Student: The target is a Bacteroidota protein containing a murein L,D-transpeptidase catalytic domain: MIASGAYNSKIAFFIDMRIKSGKNRFFVYDLENSTILDEGLVANGSGSETGIKGELKFSNEPNSKCTSLGRYAIGKSYRGIFGKAYVLKGLDQTNNNAIKRMIVLHSYSAVPENEQDYYIALSHGCPMVSEVFFKRLEKIIDNSKSNIILNIYY

The starting design is a 90-residue minibinder: QPYRFTEKGKRAIVALLRAYGFSEDEANEVVDILREEAPGKDIDEVEHPLRFHLAVAAEEGEENGDDRESLTMAELERVIDAAVARLRAQ

This is the structural model for those sequences.
């Protein structure tokens, strides 16, 4: 994937869904140096909540309101409901409905900047971050000549 | 009632489509199609799927080696179809 030159080979984004939503689980990763450059909070889809502590479920189905696992290409920005948003194109069979589902990376004011001991706001399937963290992500995305990979895993 | 497609909202859609290389007449035709194909929807509900799918279409053009700021009519037709499908699924 990255070796093809179609995607950014120096920076990738990762979301570790095993980490609680109130703790930093969105990572900006330096692929050349194997280091974390930045991190922040990110909401998961409301459909992913099972009601069992520490357990999430995932789905690619339209209207499931679930987060979908897999790799996404971060595409062009547009003006969405909550301001600037980046189209997320699903690259795996587990998330290949992302365009149909209108899955985007965006900010939402109810997502806190700093970690907390309880879960944060829920989305309808889109990865939602704080406004301040989004501004830092925006700089990285907009300065990249190639698409950045976002990998959501469990 | 006319709050579905306000004059301000229609102008916003027209300006959006003009930015992708379509004439004012072509953009007005799209507004008419969206009003007809998604009855009962507010202009804001129509604008968001349109913005999203225009961005998707522009990205696909760049992937095919086209470094262009405009879309073809065929691409616009697919954008409209996708936006209408999303609106009807809501």
């Amino acid at each position: 994937m990255i070796a093809s030159g179609a995607y950014n080979s120096k920076i990738a984004f990762f979301i570790d869904m095993r980490i609680k939503s109130g703790k930093n689980r969105f990572f900006v990763y330096d692929l050349e140096n194997s280091t974390i450059l930045d991190e922040g909070l990110v909401a998961n889809g409301s459909g992913s909540e099972t009601g069992i502590k520490g357990e999430l479920k995932f789905s690619n189905e339209p209207n499931s309101k679930c987060t979908s696992l897999g790799r996404y290409a971060i595409g062009k920005s547009y003006r969405g409901i909550f301001g600037k948003a980046y189209v997320l194109k699903g690259l795996d069979q587990t998330n290949n409905n992302a365009i149909k589902r209108m899955i985007v990376l965006h900010s939402y004011s109810a997502v806190p900047e700093n970690e907390q001991d309880y879960y944060i706001a829920l989305s309808h399937g889109c990865p939602m971050v704080s406004e301040v963290f989004f501004k830092r992500l925006e700089k990285i995305i907009d300065n990249s000549k190639s698409n950045i990979i976002l990998n959501i895993y469990y | 009632q006319p709050y579905r497609f306000t004059e301000k909202g229609k102008r916003a859609i027209v300006a959006l489509l003009r930015a992708y290389g379509f004439s004012e007449d072509e953009a007005n035709e799209v507004v008419d199609i969206l009003r007809e194909e998604a009855p009962g929807k507010d202009i804001d509900e129509v604008e968001h799927p349109l913005r999203f799918h225009l961005a998707v279409a522009a990205e696909e053009g760049e992937e095919n080696g086209d470094d262009r700021e405009s879309l073809t009519m065929a691409e616009l037709e697919r954008v409209i179809d996708a936006a209408v499908a999303r609106l009807r699924a809501q």

Where do they meet?

Tutor: The binder's third helix lies across the target's Tyr78, Ile81, Val87, Ile99, Met102 and Val104, a hydrophobic patch bordered by Lys76, Arg79 and Lys89. All structures and effects here are computed, and none has been confirmed by experiment.

Student: The first step swaps the binder's histidine 53 to tyrosine. What happens?

Tutor: His53 only grazes target Ile99 and Met102. The swap is predicted to be helpful, and this design becomes the reference, the best so far, on which further swaps are made. Tyr53 rests against both residues and hydrogen-bonds to the target backbone at Ile99 and Lys100, probably thanks to its longer reach.

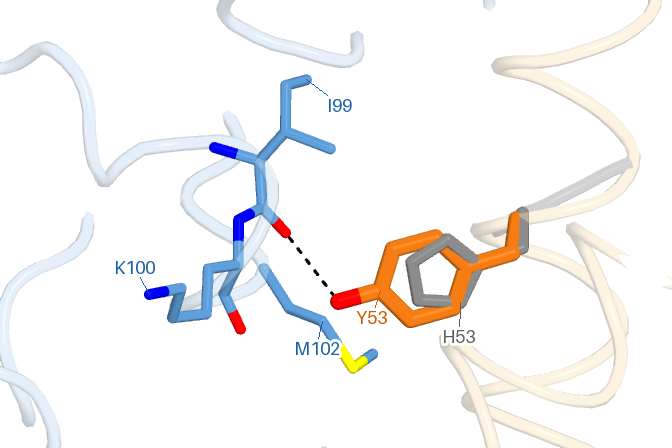
Histidine 53 to tyrosine, with the old side chain gray, the new one orange, and target Ile99, Lys100 and Met102 blue. These views use one predicted model apiece and draw its polar contacts as dashes; some don't hold up in repeat predictions, and the text doesn't count them.

Student: And histidine 48 to aspartate, on the same helix?

Tutor: His48 hydrogen-bonds to target Tyr78 and touches Gly80, Ile81 and Met102. Replacing it is predicted to be advantageous, so Asp48 joins the reference. It touches only target Ile81, and binder Glu63 loses its salt bridge to target Lys89. The contacts don't explain the gain, though a negative charge may suit this positively charged site.

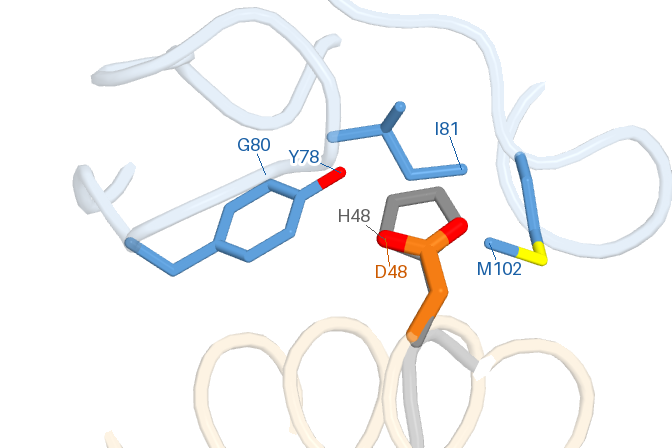
Histidine 48 to aspartate, beside target Tyr78, Gly80, Ile81 and Met102.

Student: What about arginine 51 to leucine?

Tutor: Arg51 lies against target Tyr78 and Arg79, despite sharing the latter's charge. Leucine is predicted to be very damaging, and the binder can no longer be placed reliably. Arginine's long side chain may offer packing that outweighs the repulsion.

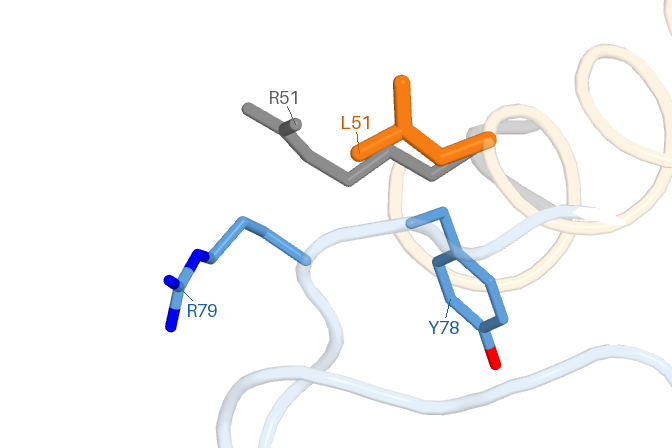
Arginine 51 to leucine, near target Tyr78 and Arg79.

Student: How does tyrosine 53 to glutamate fare?

Tutor: Tyr53 holds the target backbone at Ile99 and Lys100 and leans on Met102. This step is predicted to be severely harmful, leaving no dependable arrangement. Glutamate lacks both the ring and the hydroxyl donor, which likely matters.

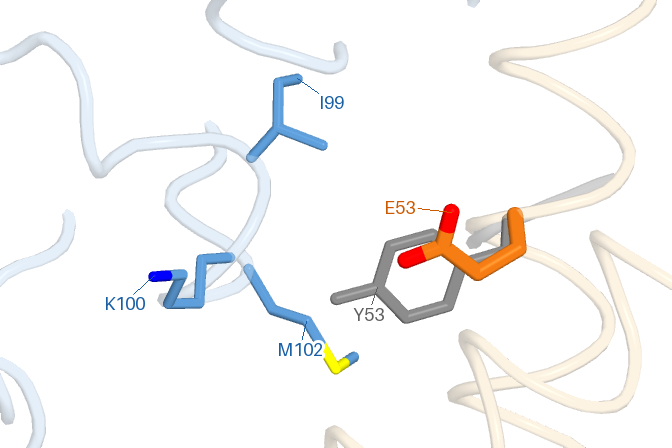
Tyrosine 53 to glutamate, overlaid on the earlier pose with target Ile99, Lys100 and Met102.

Student: And phenylalanine 52 to leucine?

Tutor: Phe52 sits among target Tyr78, Val87, Ile99, Met102 and Val104. The swap is predicted to be highly damaging, with the binder's position uncertain. Leucine is hydrophobic too, but probably cannot fill the space that the flat ring occupies.

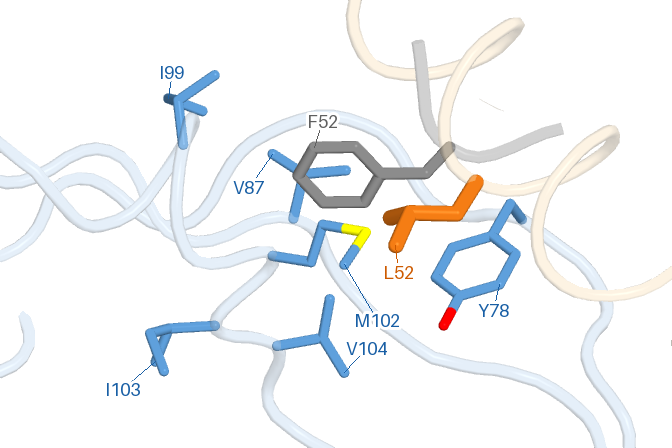
Phenylalanine 52 to leucine, among target Tyr78, Val87, Ile99, Met102 and Val104.

Student: What of aspartate 48 to asparagine with arginine 86 to valine?

Tutor: Asp48 touches target Ile81, while Arg86, on the binder's fourth helix, touches target Met102. The pair is predicted to be very harmful. Asn48 keeps its contact and Val86 has no lasting one, although salt bridges form elsewhere to target Arg79 and Lys89. The cost could lie in the lost negative charge, the lost arginine, or both.

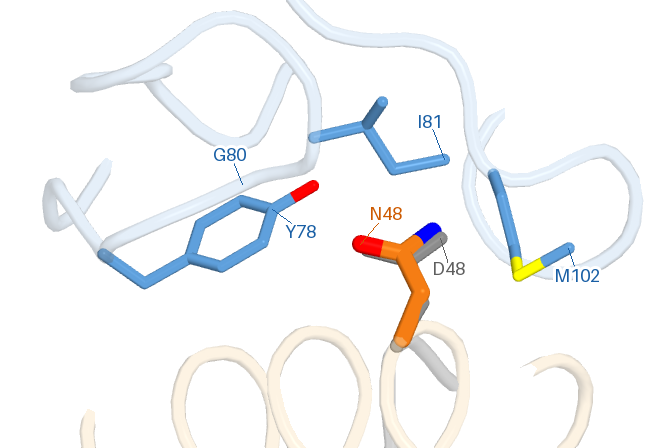
Aspartate 48 to asparagine, with target Tyr78, Gly80, Ile81 and Met102.

Student: And aspartate 48 to phenylalanine?

Tutor: Again the old contact is target Ile81. Phenylalanine is predicted to be strongly damaging, and no trustworthy complex emerges. An uncharged, bulky ring may be a poor match for this target loop.

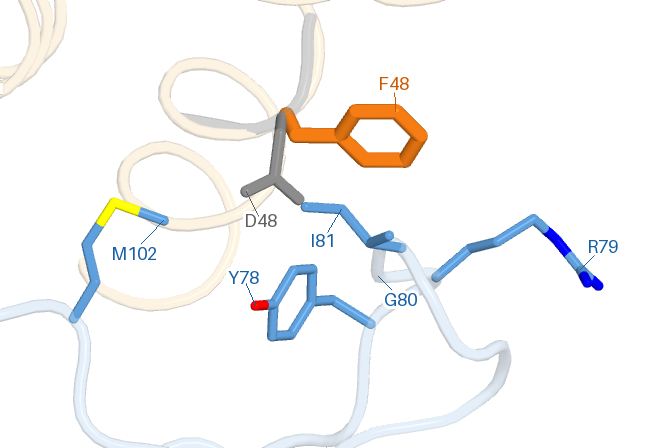
Aspartate 48 to phenylalanine, near target Tyr78, Arg79, Ile81 and Met102.

Student: How about aspartate 48 to tyrosine with proline 49 to tyrosine?

Tutor: Asp48 meets target Ile81, and Pro49 meets target Met102. Together the swaps are predicted to be harmful. Tyr48 recovers the original histidine's contacts and Tyr49 keeps the proline's, but binder Tyr53 loses its backbone hydrogen bonds and its hold on target Met102. That loss may outweigh the gains, which include salt bridges elsewhere.

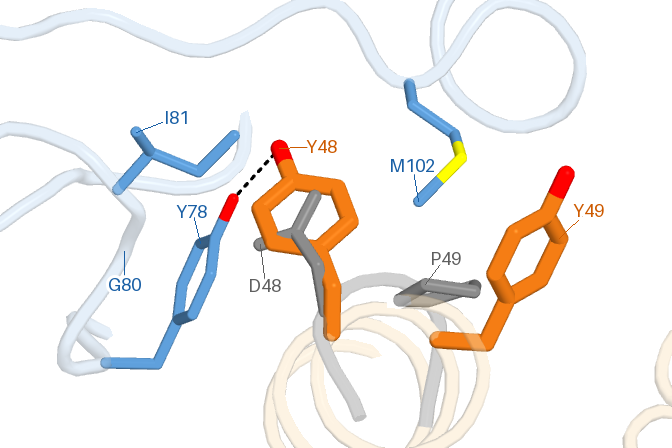
Aspartate 48 and proline 49 to tyrosine, beside target Tyr78, Ile81 and Met102.

Student: What if phenylalanine 52 to leucine comes with glutamate 63 to leucine?

Tutor: Phe52 occupies the hydrophobic patch, and Glu63 now only brushes target Lys89. This step is predicted to be severely damaging, without a reliable placement. Leu52 does that alone, so we learn little about position 63.

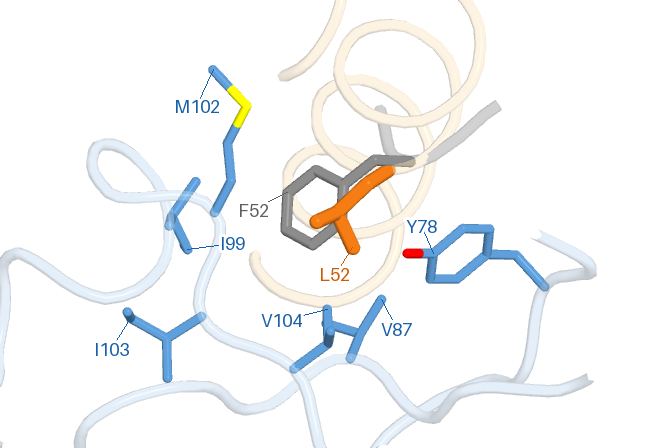
Phenylalanine 52 to leucine, facing target Tyr78, Val87, Ile99, Met102 and Val104.

Student: And aspartate 48 to alanine?

Tutor: That trims the side chain touching target Ile81, and it is predicted to be harmful. The binder shifts, with Ala48 just skimming target Tyr78, Ile81 and Met102. Small size alone apparently doesn't account for aspartate's advantage.

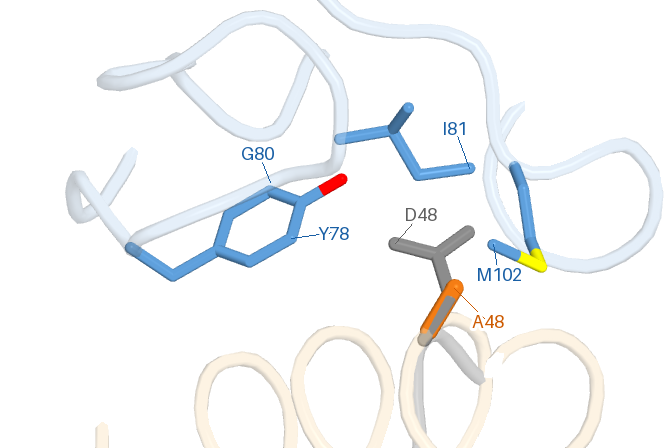
Aspartate 48 to alanine, with target Tyr78, Gly80, Ile81 and Met102.

Student: What about alanine 58 to glutamine with glutamate 59 to aspartate?

Tutor: Both old residues touch target Lys76. Glu59 also meets target Gly75 and hydrogen-bonds to Asn147 and the Lys76 backbone. The pair is predicted to be tolerated, with no real change, so the reference stays. The Lys76 contacts survive, while those to Gly75 and Asn147 go. They may be dispensable, or offset as binder Glu63 regains its salt bridge.

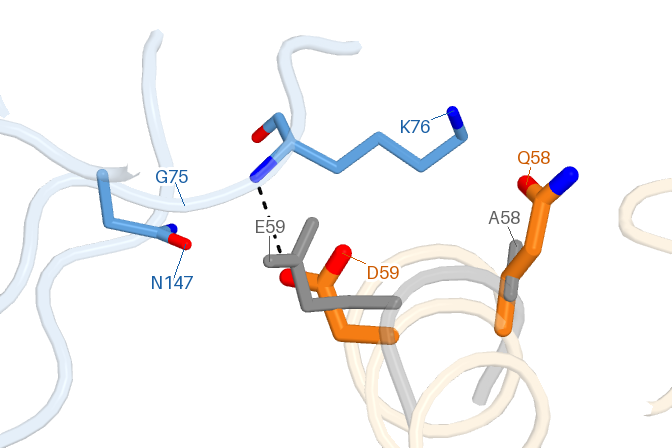
Alanine 58 to glutamine and glutamate 59 to aspartate, near target Gly75, Lys76 and Asn147.

Student: And alanine 19 to aspartate with leucine 54 to isoleucine?

Tutor: They sit on the first and third helices, neither in steady contact with the target. The step is predicted to be advantageous, and both swaps enter the reference. Neither new residue makes steady contact either. Elsewhere, binder Leu76 meets target Lys76, and binder Glu63 and Asp81 form salt bridges with target Lys89 and Arg79. Binder Ala58 and Arg86 lose their packing, and Tyr53 its bond to target Lys100. A subtle resettling of the helices might be responsible.

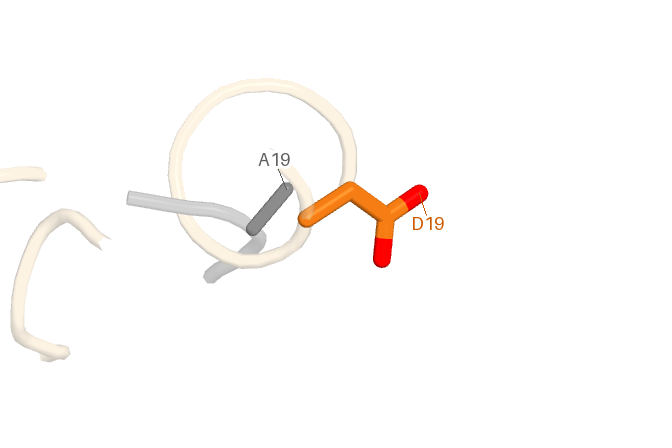
Alanine 19 to aspartate, with the old binder overlaid on the new pose and no target residue near enough to draw.

Student: What about phenylalanine 52 to alanine, valine 56 to arginine, glycine 65 to aspartate and methionine 73 to arginine?

Tutor: Phe52 and Val56 share target Val87 and Ile99, Met73 touches target Asp142, and Gly65 lies in a binder loop without steady contact. The set is predicted to be very harmful, with no convincing fit. Removing the ring and bringing charge onto the hydrophobic patch are plausible causes, though neither is isolated.

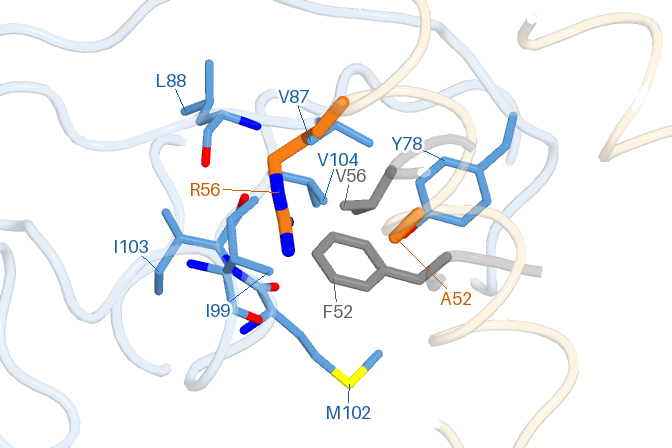
Phenylalanine 52 to alanine and valine 56 to arginine, overlaid on the earlier pose with target Tyr78, Val87, Ile99 and Met102.

Student: And alanine 58 to leucine with glycine 61 to alanine?

Tutor: Ala58 hardly reaches target Lys76, and Gly61 has no regular partner. This pair is predicted to be helpful and is carried into the reference. Leu58 rests on the lysine and binder Arg86 returns to target Met102, while binder Leu76 and Asp81 lose their contacts. Leucine may cover the lysine's hydrocarbon stem, and Ala61, still off the interface, may steady the helix.

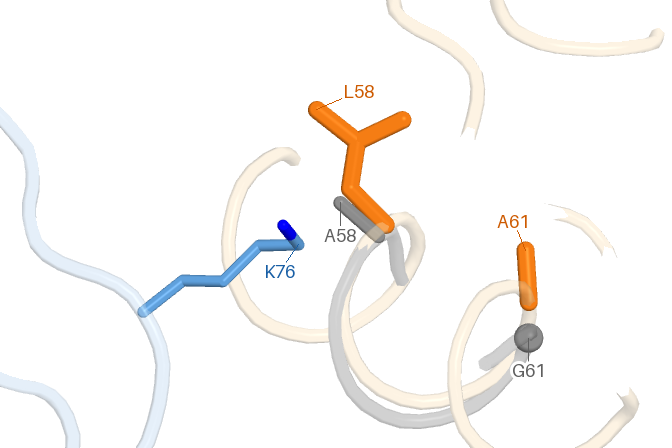
Alanine 58 to leucine and glycine 61 to alanine, with target Lys76.

Student: How does proline 49 to alanine fare?

Tutor: Pro49 lies against target Met102. The swap is predicted to be highly damaging. Ala49 keeps that contact and binder Arg86 loses it, while binder Asp48 gains a hydrogen bond to the target's Ile81 backbone and binder Glu77 pairs with target Arg79. These changes don't readily explain so large a drop.

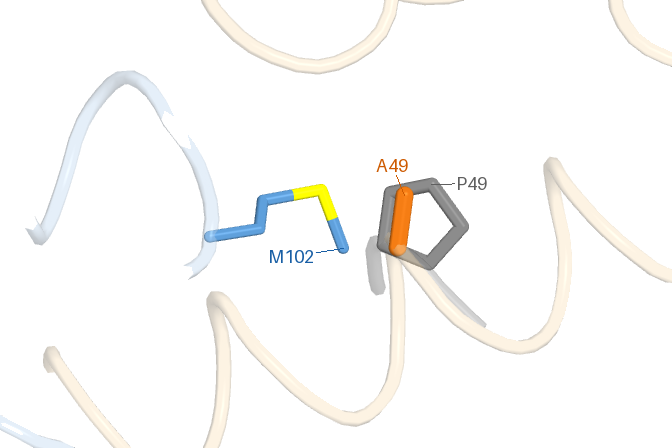
Proline 49 to alanine, beside target Met102.

Student: What of tyrosine 53 to isoleucine, leucine 58 to tyrosine, glutamate 63 to aspartate and alanine 82 to arginine?

Tutor: In this reference, Tyr53 bonds to the target backbone at both Ile99 and Lys100, Leu58 touches target Lys76, Glu63 pairs with target Lys89, and Ala82 has no steady partner. The combination is predicted to be severely harmful. Tyr58 and Asp63 preserve their contacts and Arg82 adds none, but Ile53 loses touch with the target. That makes position 53 the likeliest cause, without proving it.

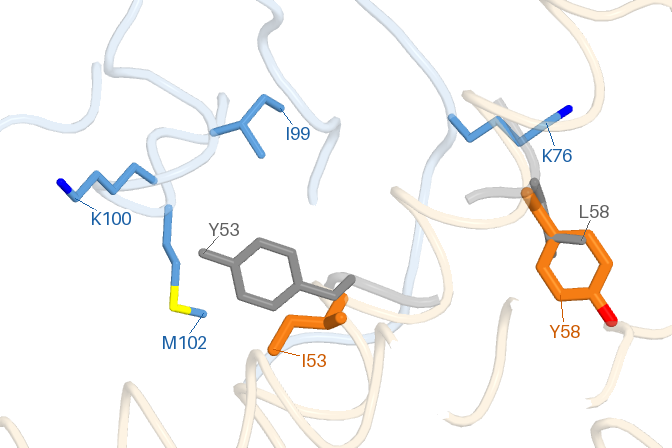
Tyrosine 53 to isoleucine and leucine 58 to tyrosine, with target Lys76, Ile99, Lys100 and Met102.

Student: And glutamate 37 to arginine, proline 49 to alanine, aspartate 66 to glutamate and glutamate 69 to lysine?

Tutor: Only Pro49 steadily touches the target, at Met102; the others sit on the second helix and in a loop. The step is predicted to be advantageous, and all four swaps join the reference. Ala49 keeps the contact, and the other three still make none. Binder Arg86 now lies against target Arg101 and hydrogen-bonds to its backbone, while binder Glu59 leaves target Gly75. Since Ala49 alone is predicted to be very harmful, its effect seems to depend on its companions.

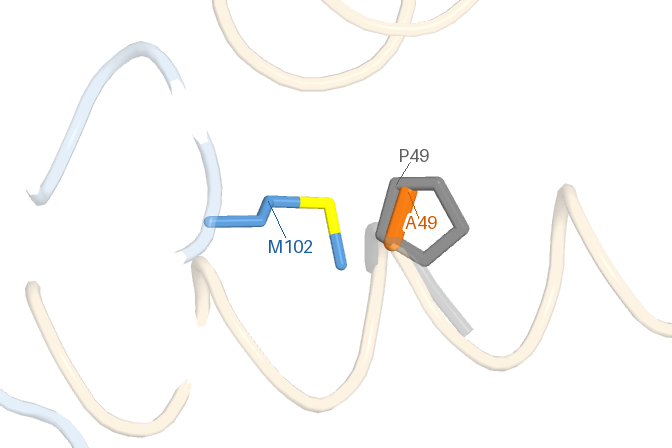
Proline 49 to alanine, next to target Met102.

Student: Which design comes out best overall?

Tutor: This latest reference, predicted to be far better than the start: QPYRFTEKGKRAIVALLRDYGFSEDEANEVVDILRERAPGKDIDEVEDALRFYIAVALEEAEENGEDRKSLTMAELERVIDAAVARLRAQ

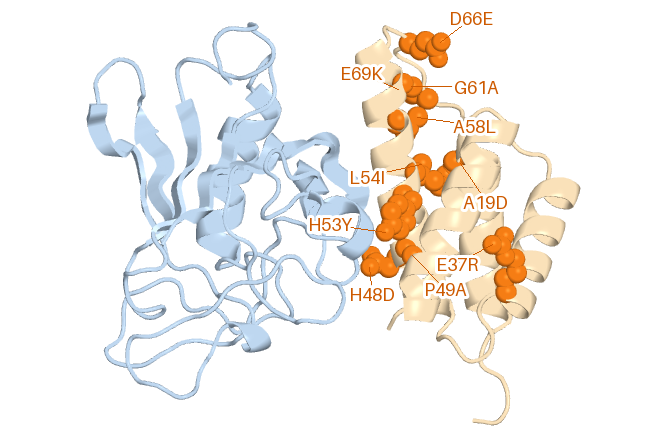
The whole final complex, with the target pale blue, the binder pale orange, and side chains that differ from the start as orange spheres.

Student: So what does this target want from a binder?

Tutor: The predictions favor a helix with two aromatic anchors: Phe52 in the target's hydrophobic patch, and Tyr53 reaching the target backbone at Ile99 and Lys100. Binder Ala55 and Val56 pack alongside. At one end, they favor Arg51 against target Tyr78 and a short, acidic Asp48 at target Ile81. At the other, Leu58 covers target Lys76, while acidic residues at binder positions 59, 62 and 63 engage target Lys76 and Lys89. From the fourth helix, Arg86 reaches target Arg101 and Met102.

The predictions argue against removing either aromatic ring, putting leucine at 51, or replacing Asp48 with alanine or a bulky ring. They favor Ala49 only alongside its accompanying swaps, and they don't reward a design merely for making more contacts.